The binder covers two neighbouring features of TsaE, a tRNA threonylcarbamoyladenosine biosynthesis protein from Bacteroidia: a hydrophobic patch with acidic residues at its rim, and the open edge of the C-terminal strand. None of these designs has been made or assayed; structures and binding effects alike are predictions.

Target sequence: MGDGTVFALYGDMGVGKTTLIKAICKELGVEETVTSPTFAIVNEYSLPDGAPVYHFDCYRVEKLEELVDLGFEEYVYSDALCFIEWPELVEPLLPEGTVKVTIRGRDNGSRVVDINR

Starting minibinder, 65 residues: MLVFFVYSPEDVERALKKLKKLVEEDEDGEDERKSFRRKRMVRVVLIIIRLAPEAGIEVRVDLDD

In silico complex, binder last:
């Protein structure tokens, strides 16, 4: 099960994680408004074929069991696309093959994106 | 073991070719679900690569099997 539909996004506040997820979802044909799911931890969107896309924001999560209780593992093992902002706390629950996307700012105002699996 | 860097439009085109070829050549007896997930992963990575030049973003990709 190593190949991933799960994308874990790393980077400082304001570096562009949500903006990137919005752009990706737009290119995939998602018509819903994509916003960071602050209160609910997870938002669900639909691809044109009806398949779900899950968007997590773990910024406010304090304990791993909050995500276990939410059923996080069911989402990330579902074969659906999953985009996870602030993934550090949930790393133990991430599937093998999760794609790590790290966004860093540079001194000149440009950004670097590292994509690793 | 796919590693490449994307600085310029030429790099983007090269990366697109490599990823597309990887998906097309990966047909030999793998689980259909695994192949499906790989295609979805590659599609998202291609989107990121295509968006990067307009945003002034450098992209480094390391997709290790």
């Amino acid at each position: 099960m190593g190949d991933g539909t799960v994308f874990a996004l790393y980077g400082d506040m304001g570096v562009g994680k949500t903006t990137l997820i919005k752009a990706i979802c737009k290119e995939l044909g998602v018509e819903e408004t994509v916003t960071s799911p602050t209160f609910a931890i997870v938002n669900e969107y639909s691809l044109p074929d009806g398949a779900p896309v899950y968007h997590f924001d773990c910024y406010r999560v304090e304990k791993l069991e909050e995500l276990v209780d939410l059923g996080f593992e069911e989402y990330v093992y579902s074969d659906a696309l999953c985009f996870i902002e602030w993934p550090e706390l949930v790393e133990p629950l991430l599937p093998e093959g999760t794609v790590k996307v790290t966004i860093r700012g540079r001194d000149n105002g440009s950004r670097v994106v590292d994509i690793n699996r | 073991m796919l590693v490449f860097f994307v600085y310029s439009p030429e790099d983007v085109e090269r990366a697109l070719k490599k990823l597309k070829k990887l998906v097309e050549e990966d047909e030999d007896g793998e689980d259909e679900r695994k192949s499906f997930r790989r295609k979805r992963m590659v599609r998202v990575v291609l989107i990121i690569i295509r968006l990067a030049p307009e945003a002034g973003i450098e992209v480094r990709v390391d997709l290790d099997d």

The binder's second helix lays M41, V44, I47 and I48 on the patch, which includes target F7, I24, L81 and F83. Its second strand, from E58 to D64, forms backbone hydrogen bonds with target R111, V113, I115 and R117. Each round edits the reference, meaning the best design so far.

## Round 1: R37W and V44W

In the model, the R37W/V44W variant seems to bind far less strongly than the reference. Binder R37 normally forms a salt bridge with target D79, while V44 nestles against target F7, I24, L81 and F83. The variant has no reliable placement. Tryptophan may be too bulky, but neither edit can be singled out.

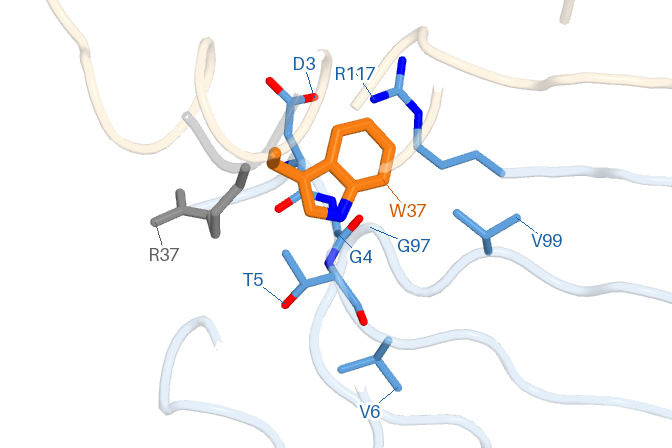
R37W overlaid on the reference pose near target D3, T5 and V99, with the old side chain gray, the new one orange and target residues blue. Only one of the repeated predictions is pictured each time, with dashes for its possible hydrogen bonds; a bond that most other predictions lack is treated as absent in the text.

## Round 2: R60P

As a result of R60P, predicted affinity falls sharply. Binder R60 pairs its backbone with target V113 and I115. Proline lacks an amide hydrogen and fits strands poorly, which probably explains why no convincing complex emerges.

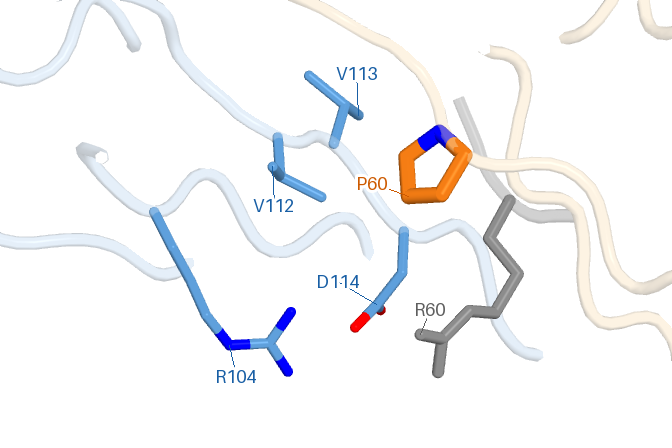
R60P beside target R104, V112, V113 and D114.

## Round 3: R33K

What R33K does to predicted binding is essentially nothing. The helix arginine forms a salt bridge with target D79, which lysine only grazes, suggesting that this peripheral pair contributes little.

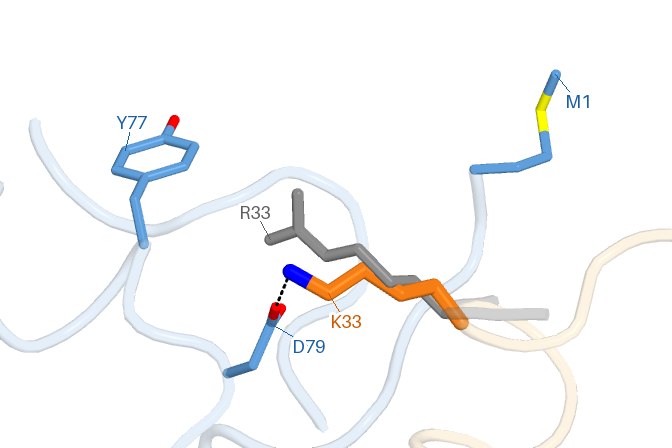
R33K with target M1, Y77 and D79.

## Round 4: I47L and D62G

When I47L and D62G enter the reference, modelled binding is weakened. On the helix, leucine keeps contact with target E27 and L28 but loses I24. On the strand, glycine preserves the backbone bonds, though binder V59 loses contact with target I115. Altered packing or a more flexible strand could be responsible.

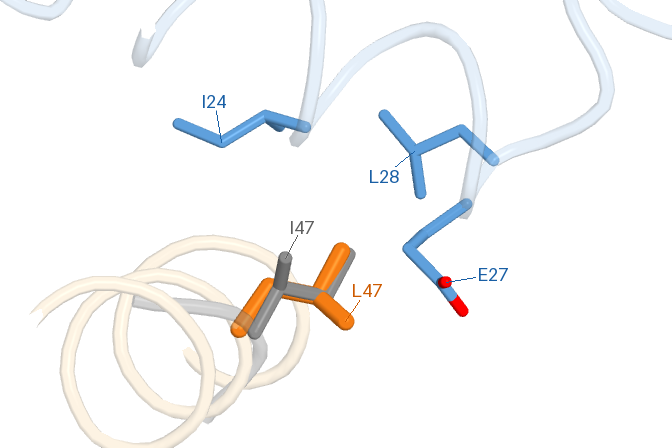
I47L with target I24, E27 and L28.

## Round 5: I57V and V59F

With I57V and V59F, the modelled complex seems more loosely bound. Binder loop residue I57 rests on target R111 and V113, whereas the shorter valine merely brushes R111. Phenylalanine in the strand adds target V113 to the existing I115 contact. The cost may lie in the lost loop packing, the larger ring or both.

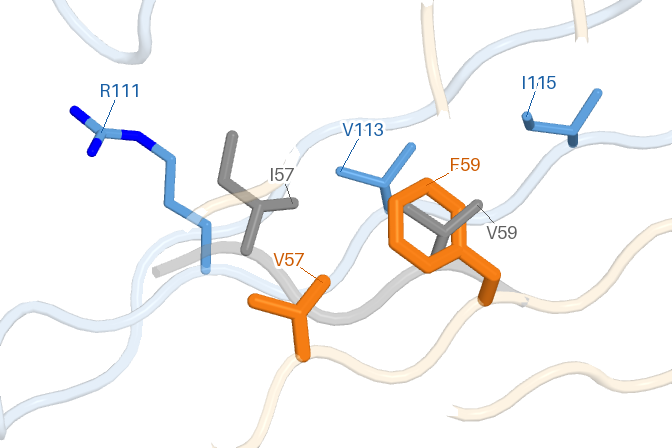
I57V and V59F along target R111, V113 and I115.

## Round 6: K34E

The K34E variant is predicted to bind about as strongly as the reference. The helix lysine lies against target D3, while glutamate only skims target M1. Tolerance of a charge reversal suggests a minor role for this position.

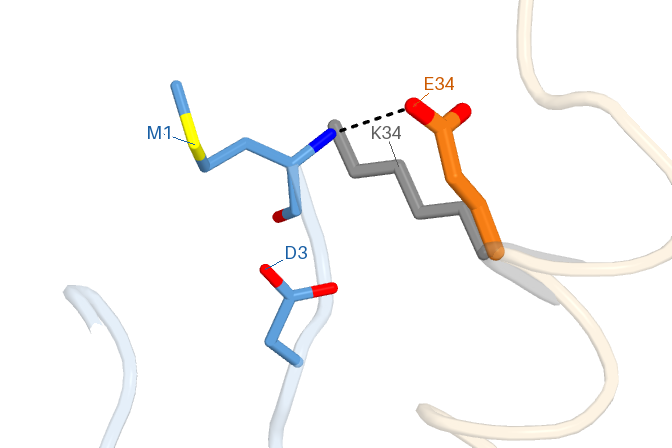
K34E near target M1 and D3.

## Round 7: G56W

As a result of G56W, computed affinity drops steeply. The loop glycine lightly touches target S110 and R111, and the variant cannot be placed with confidence. The large ring may crowd the target or distort the loop leading into the binder's strand.

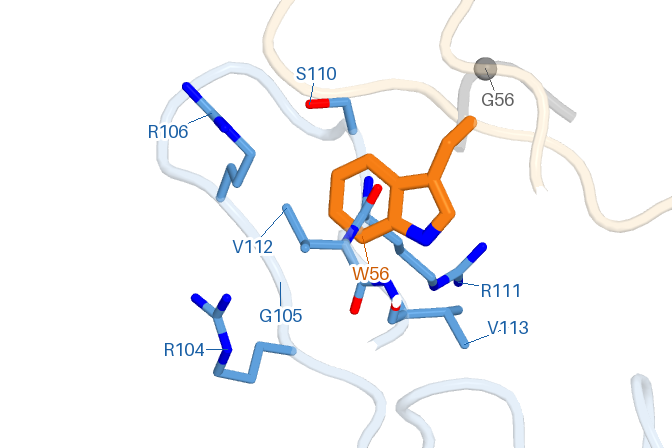
G56W overlaid on the reference pose near target R106, S110 and R111.

## Round 8: R60L

The effect of R60L on predicted binding is negligible. Leucine keeps the backbone bonds to target V113 and I115 and the packing against D114. It removes a positive charge close to target R104, but that relief alone appears insufficient to help.

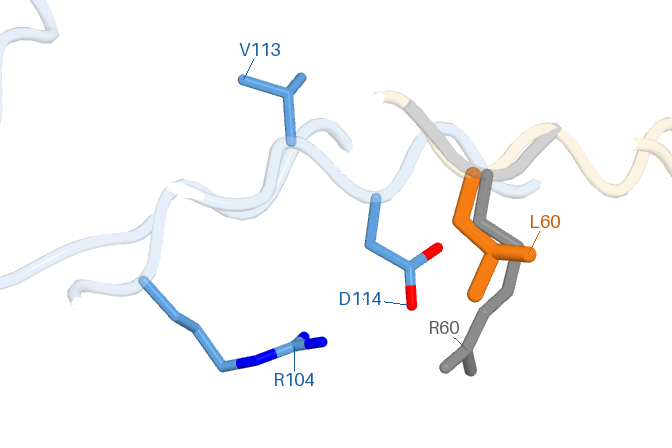
R60L with target R104, V113 and D114.

## Round 9: R38I

When R38I is introduced, modelled binding is left essentially unchanged. This helix position gives up a salt bridge with target D3 and makes no lasting contact. Two changes may compensate: its charge no longer sits near target R117, and binder R37 now pairs with D3.

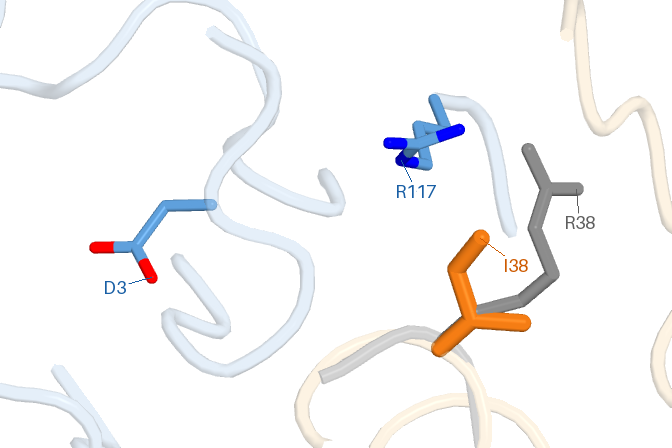
R38I near target D3 and R117.

## Round 10: I47Y

With I47Y, the predicted complex seems less tightly bound. Isoleucine touches target I24, E27 and L28, but tyrosine retains only E27, and binder L51 loses contact with target A23. The ring may keep this end of the helix from settling.

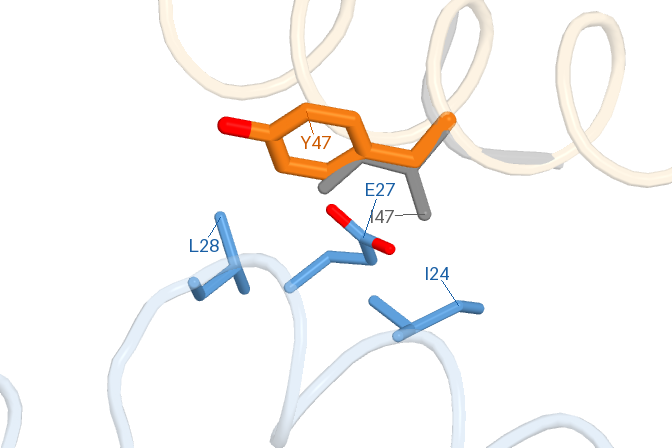
I47Y beside target I24, E27 and L28.

## Round 11: I47G

The I47G variant seems, by prediction, to bind about as strongly as the reference. Glycine surrenders nearly all of isoleucine's packing, while binder I48 gains contact with target L20. Lost contacts at position 47 alone therefore seem unlikely to explain the tyrosine result; an ill-fitting side chain may cost more than none.

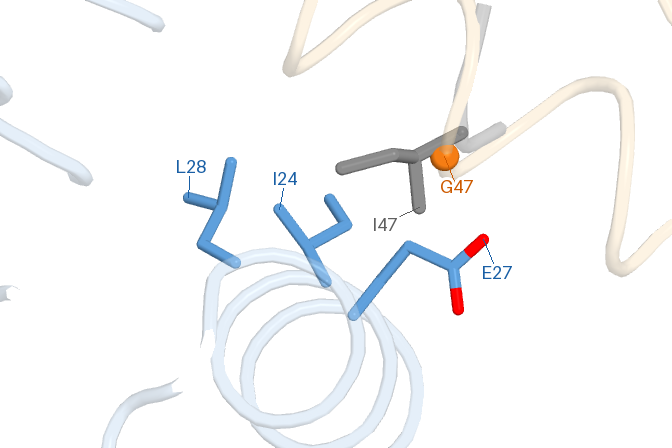
I47G beside target I24, E27 and L28.

## Round 12: M41I

After M41I, predicted affinity holds. Isoleucine meets the same target residues as methionine, F7, V99 and R117, so either hydrophobic shape appears to serve at this helix position. Nearby, the salt bridge to target D3 passes from binder R38 to R37.

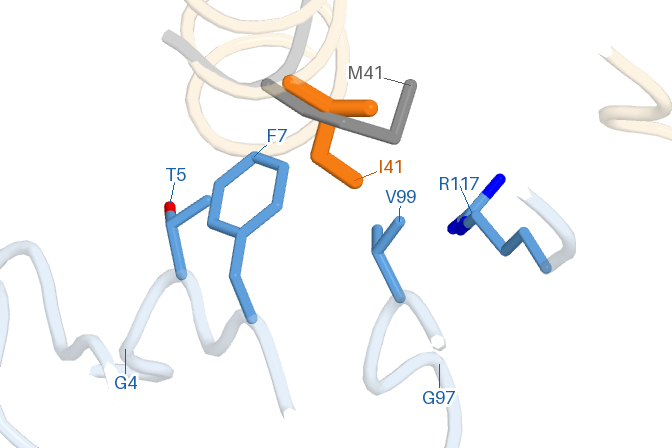
M41I with target F7, V99 and R117.

## Round 13: R60Y

What R60Y does to predicted binding is improve it, and the variant becomes the reference. The backbone pairing survives, the side chain shifts from target D114 to V112, and the like charge near target R104 disappears. Binder L63 also engages target R117, while L51 slips from target A23. Since leucine removes the charge without benefit, the ring's packing on valine is a plausible source of the gain.

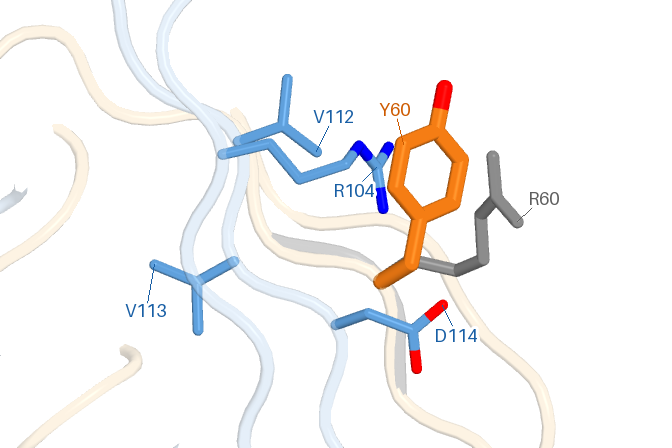
R60Y with target R104, V112 and D114.

## Round 14: F36P and G56S

When F36P and G56S are added, computed binding is weakened. Serine gains a backbone bond to target R111. Proline loses phenylalanine's faint contact with target D79, and the salt bridges from binder R33 and R40 to target D79 and D49 disappear. Helix distortion by proline is plausible, though replacing the loop glycine may also cost.

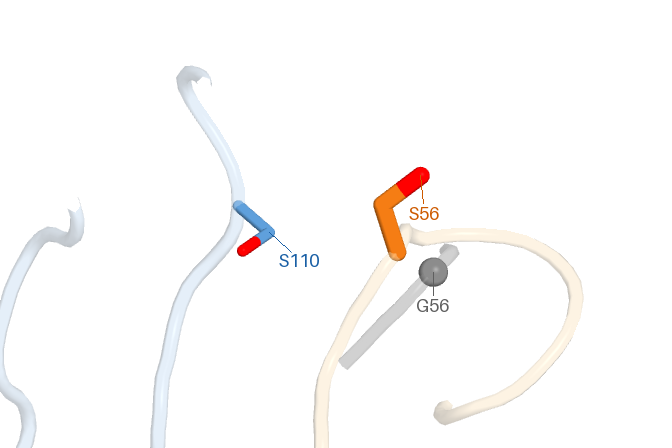
G56S near target S110.

## Round 15: E58M

With E58M, the modelled complex seems just as tightly bound. Methionine keeps the strand's bonds to target R111 and V113 and adds packing against V112. That extra contact brings no evident net benefit.

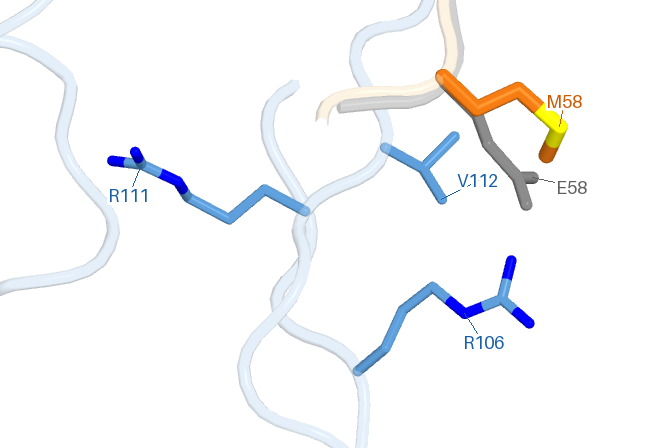
E58M with target R106, R111 and V112.

## Round 16: D62S

It seems from the prediction that the D62S variant binds more strongly than the reference, which it now replaces. Serine retains aspartate's backbone bonds to target I115 and R117. Binder D64 gains backbone pairing with R117, while binder L63 lets go of it. A small neutral side chain may help the strand's end settle, but the contacts offer no clear explanation.

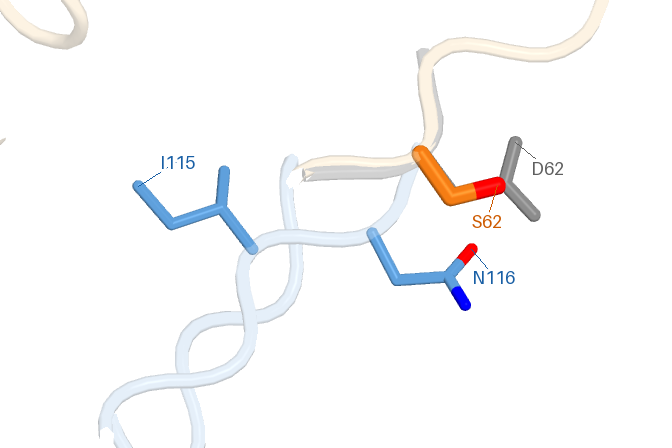
D62S beside target I115 and N116.

## Round 17: L51I and E58D

As a result of L51I and E58D, predicted affinity decreases. On the helix, isoleucine firms up leucine's light contact with target L20 and A23. Aspartate preserves both the backbone pairing and the salt bridge to target R106. These contacts do not explain the loss, although aspartate generally suits strands poorly and isoleucine suits helices less well than leucine.

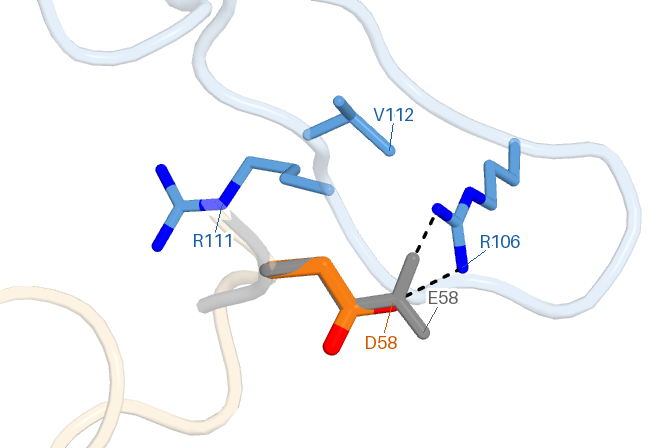
E58D with target R106, R111 and V112.

## Round 18: R38M and E58I

The effect of R38M and E58I is to improve predicted binding, and both are kept. The salt bridges from these positions to target D3 and R106 are lost. Methionine only brushes target D3 and R117, isoleucine maintains the backbone pairing, and binder V59 gains contact with target V113. A beta-branched residue may steady the strand, but neither edit is tested alone.

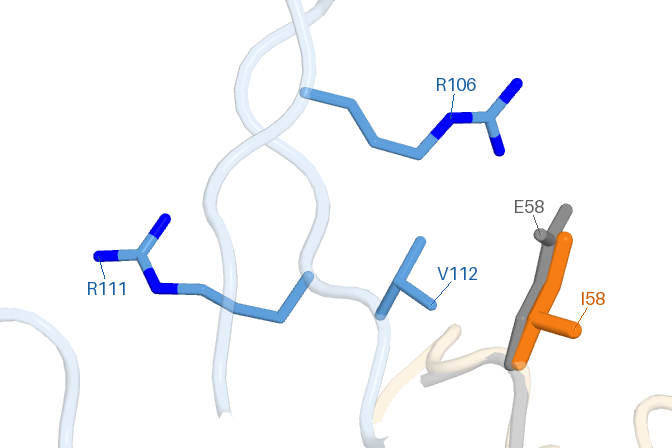
E58I with target R106, R111 and V112.

## What the target asks of a binder

The best design carries R38M, E58I, R60Y and D62S. It is predicted to bind far better than the starting design, with a confidently modelled interface.

Final sequence: MLVFFVYSPEDVERALKKLKKLVEEDEDGEDERKSFRMKRMVRVVLIIIRLAPEAGIIVYVSLDD

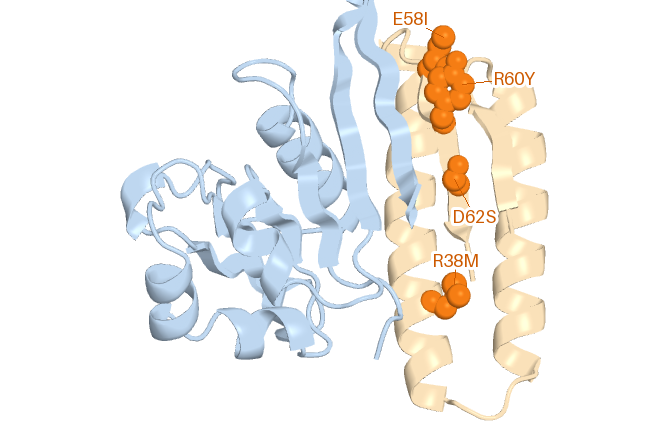
The final complex, with the target pale blue, the binder pale orange and the side chains from R38M, E58I, R60Y and D62S as orange spheres.

The predictions favor a binder strand whose positions 58, 60, 62 and 64 pair with the backbone of target R111 to R117, while hydrophobic I57, V59 and V61 cover target V113 and I115. Tyrosine at 60 and serine at 62 each help as single edits. Position 58 need not be acidic, and isoleucine there is favored together with methionine at 38.

On the helix, the favored design keeps aliphatic side chains at 44, 45, 47 and 48 over the hydrophobic patch, with R37 pairing with target D3 and D79. Binder positions 33, 34 and 38 appear forgiving, and 41 accepts methionine or isoleucine.

The predictions argue against proline at 60, tryptophan at 56 and tyrosine at 47. Other cautions rest only on paired edits, notably tryptophans at 37 and 44, proline at 36, glycine at 62, aspartate at 58, and a smaller residue at 57 combined with a larger one at 59.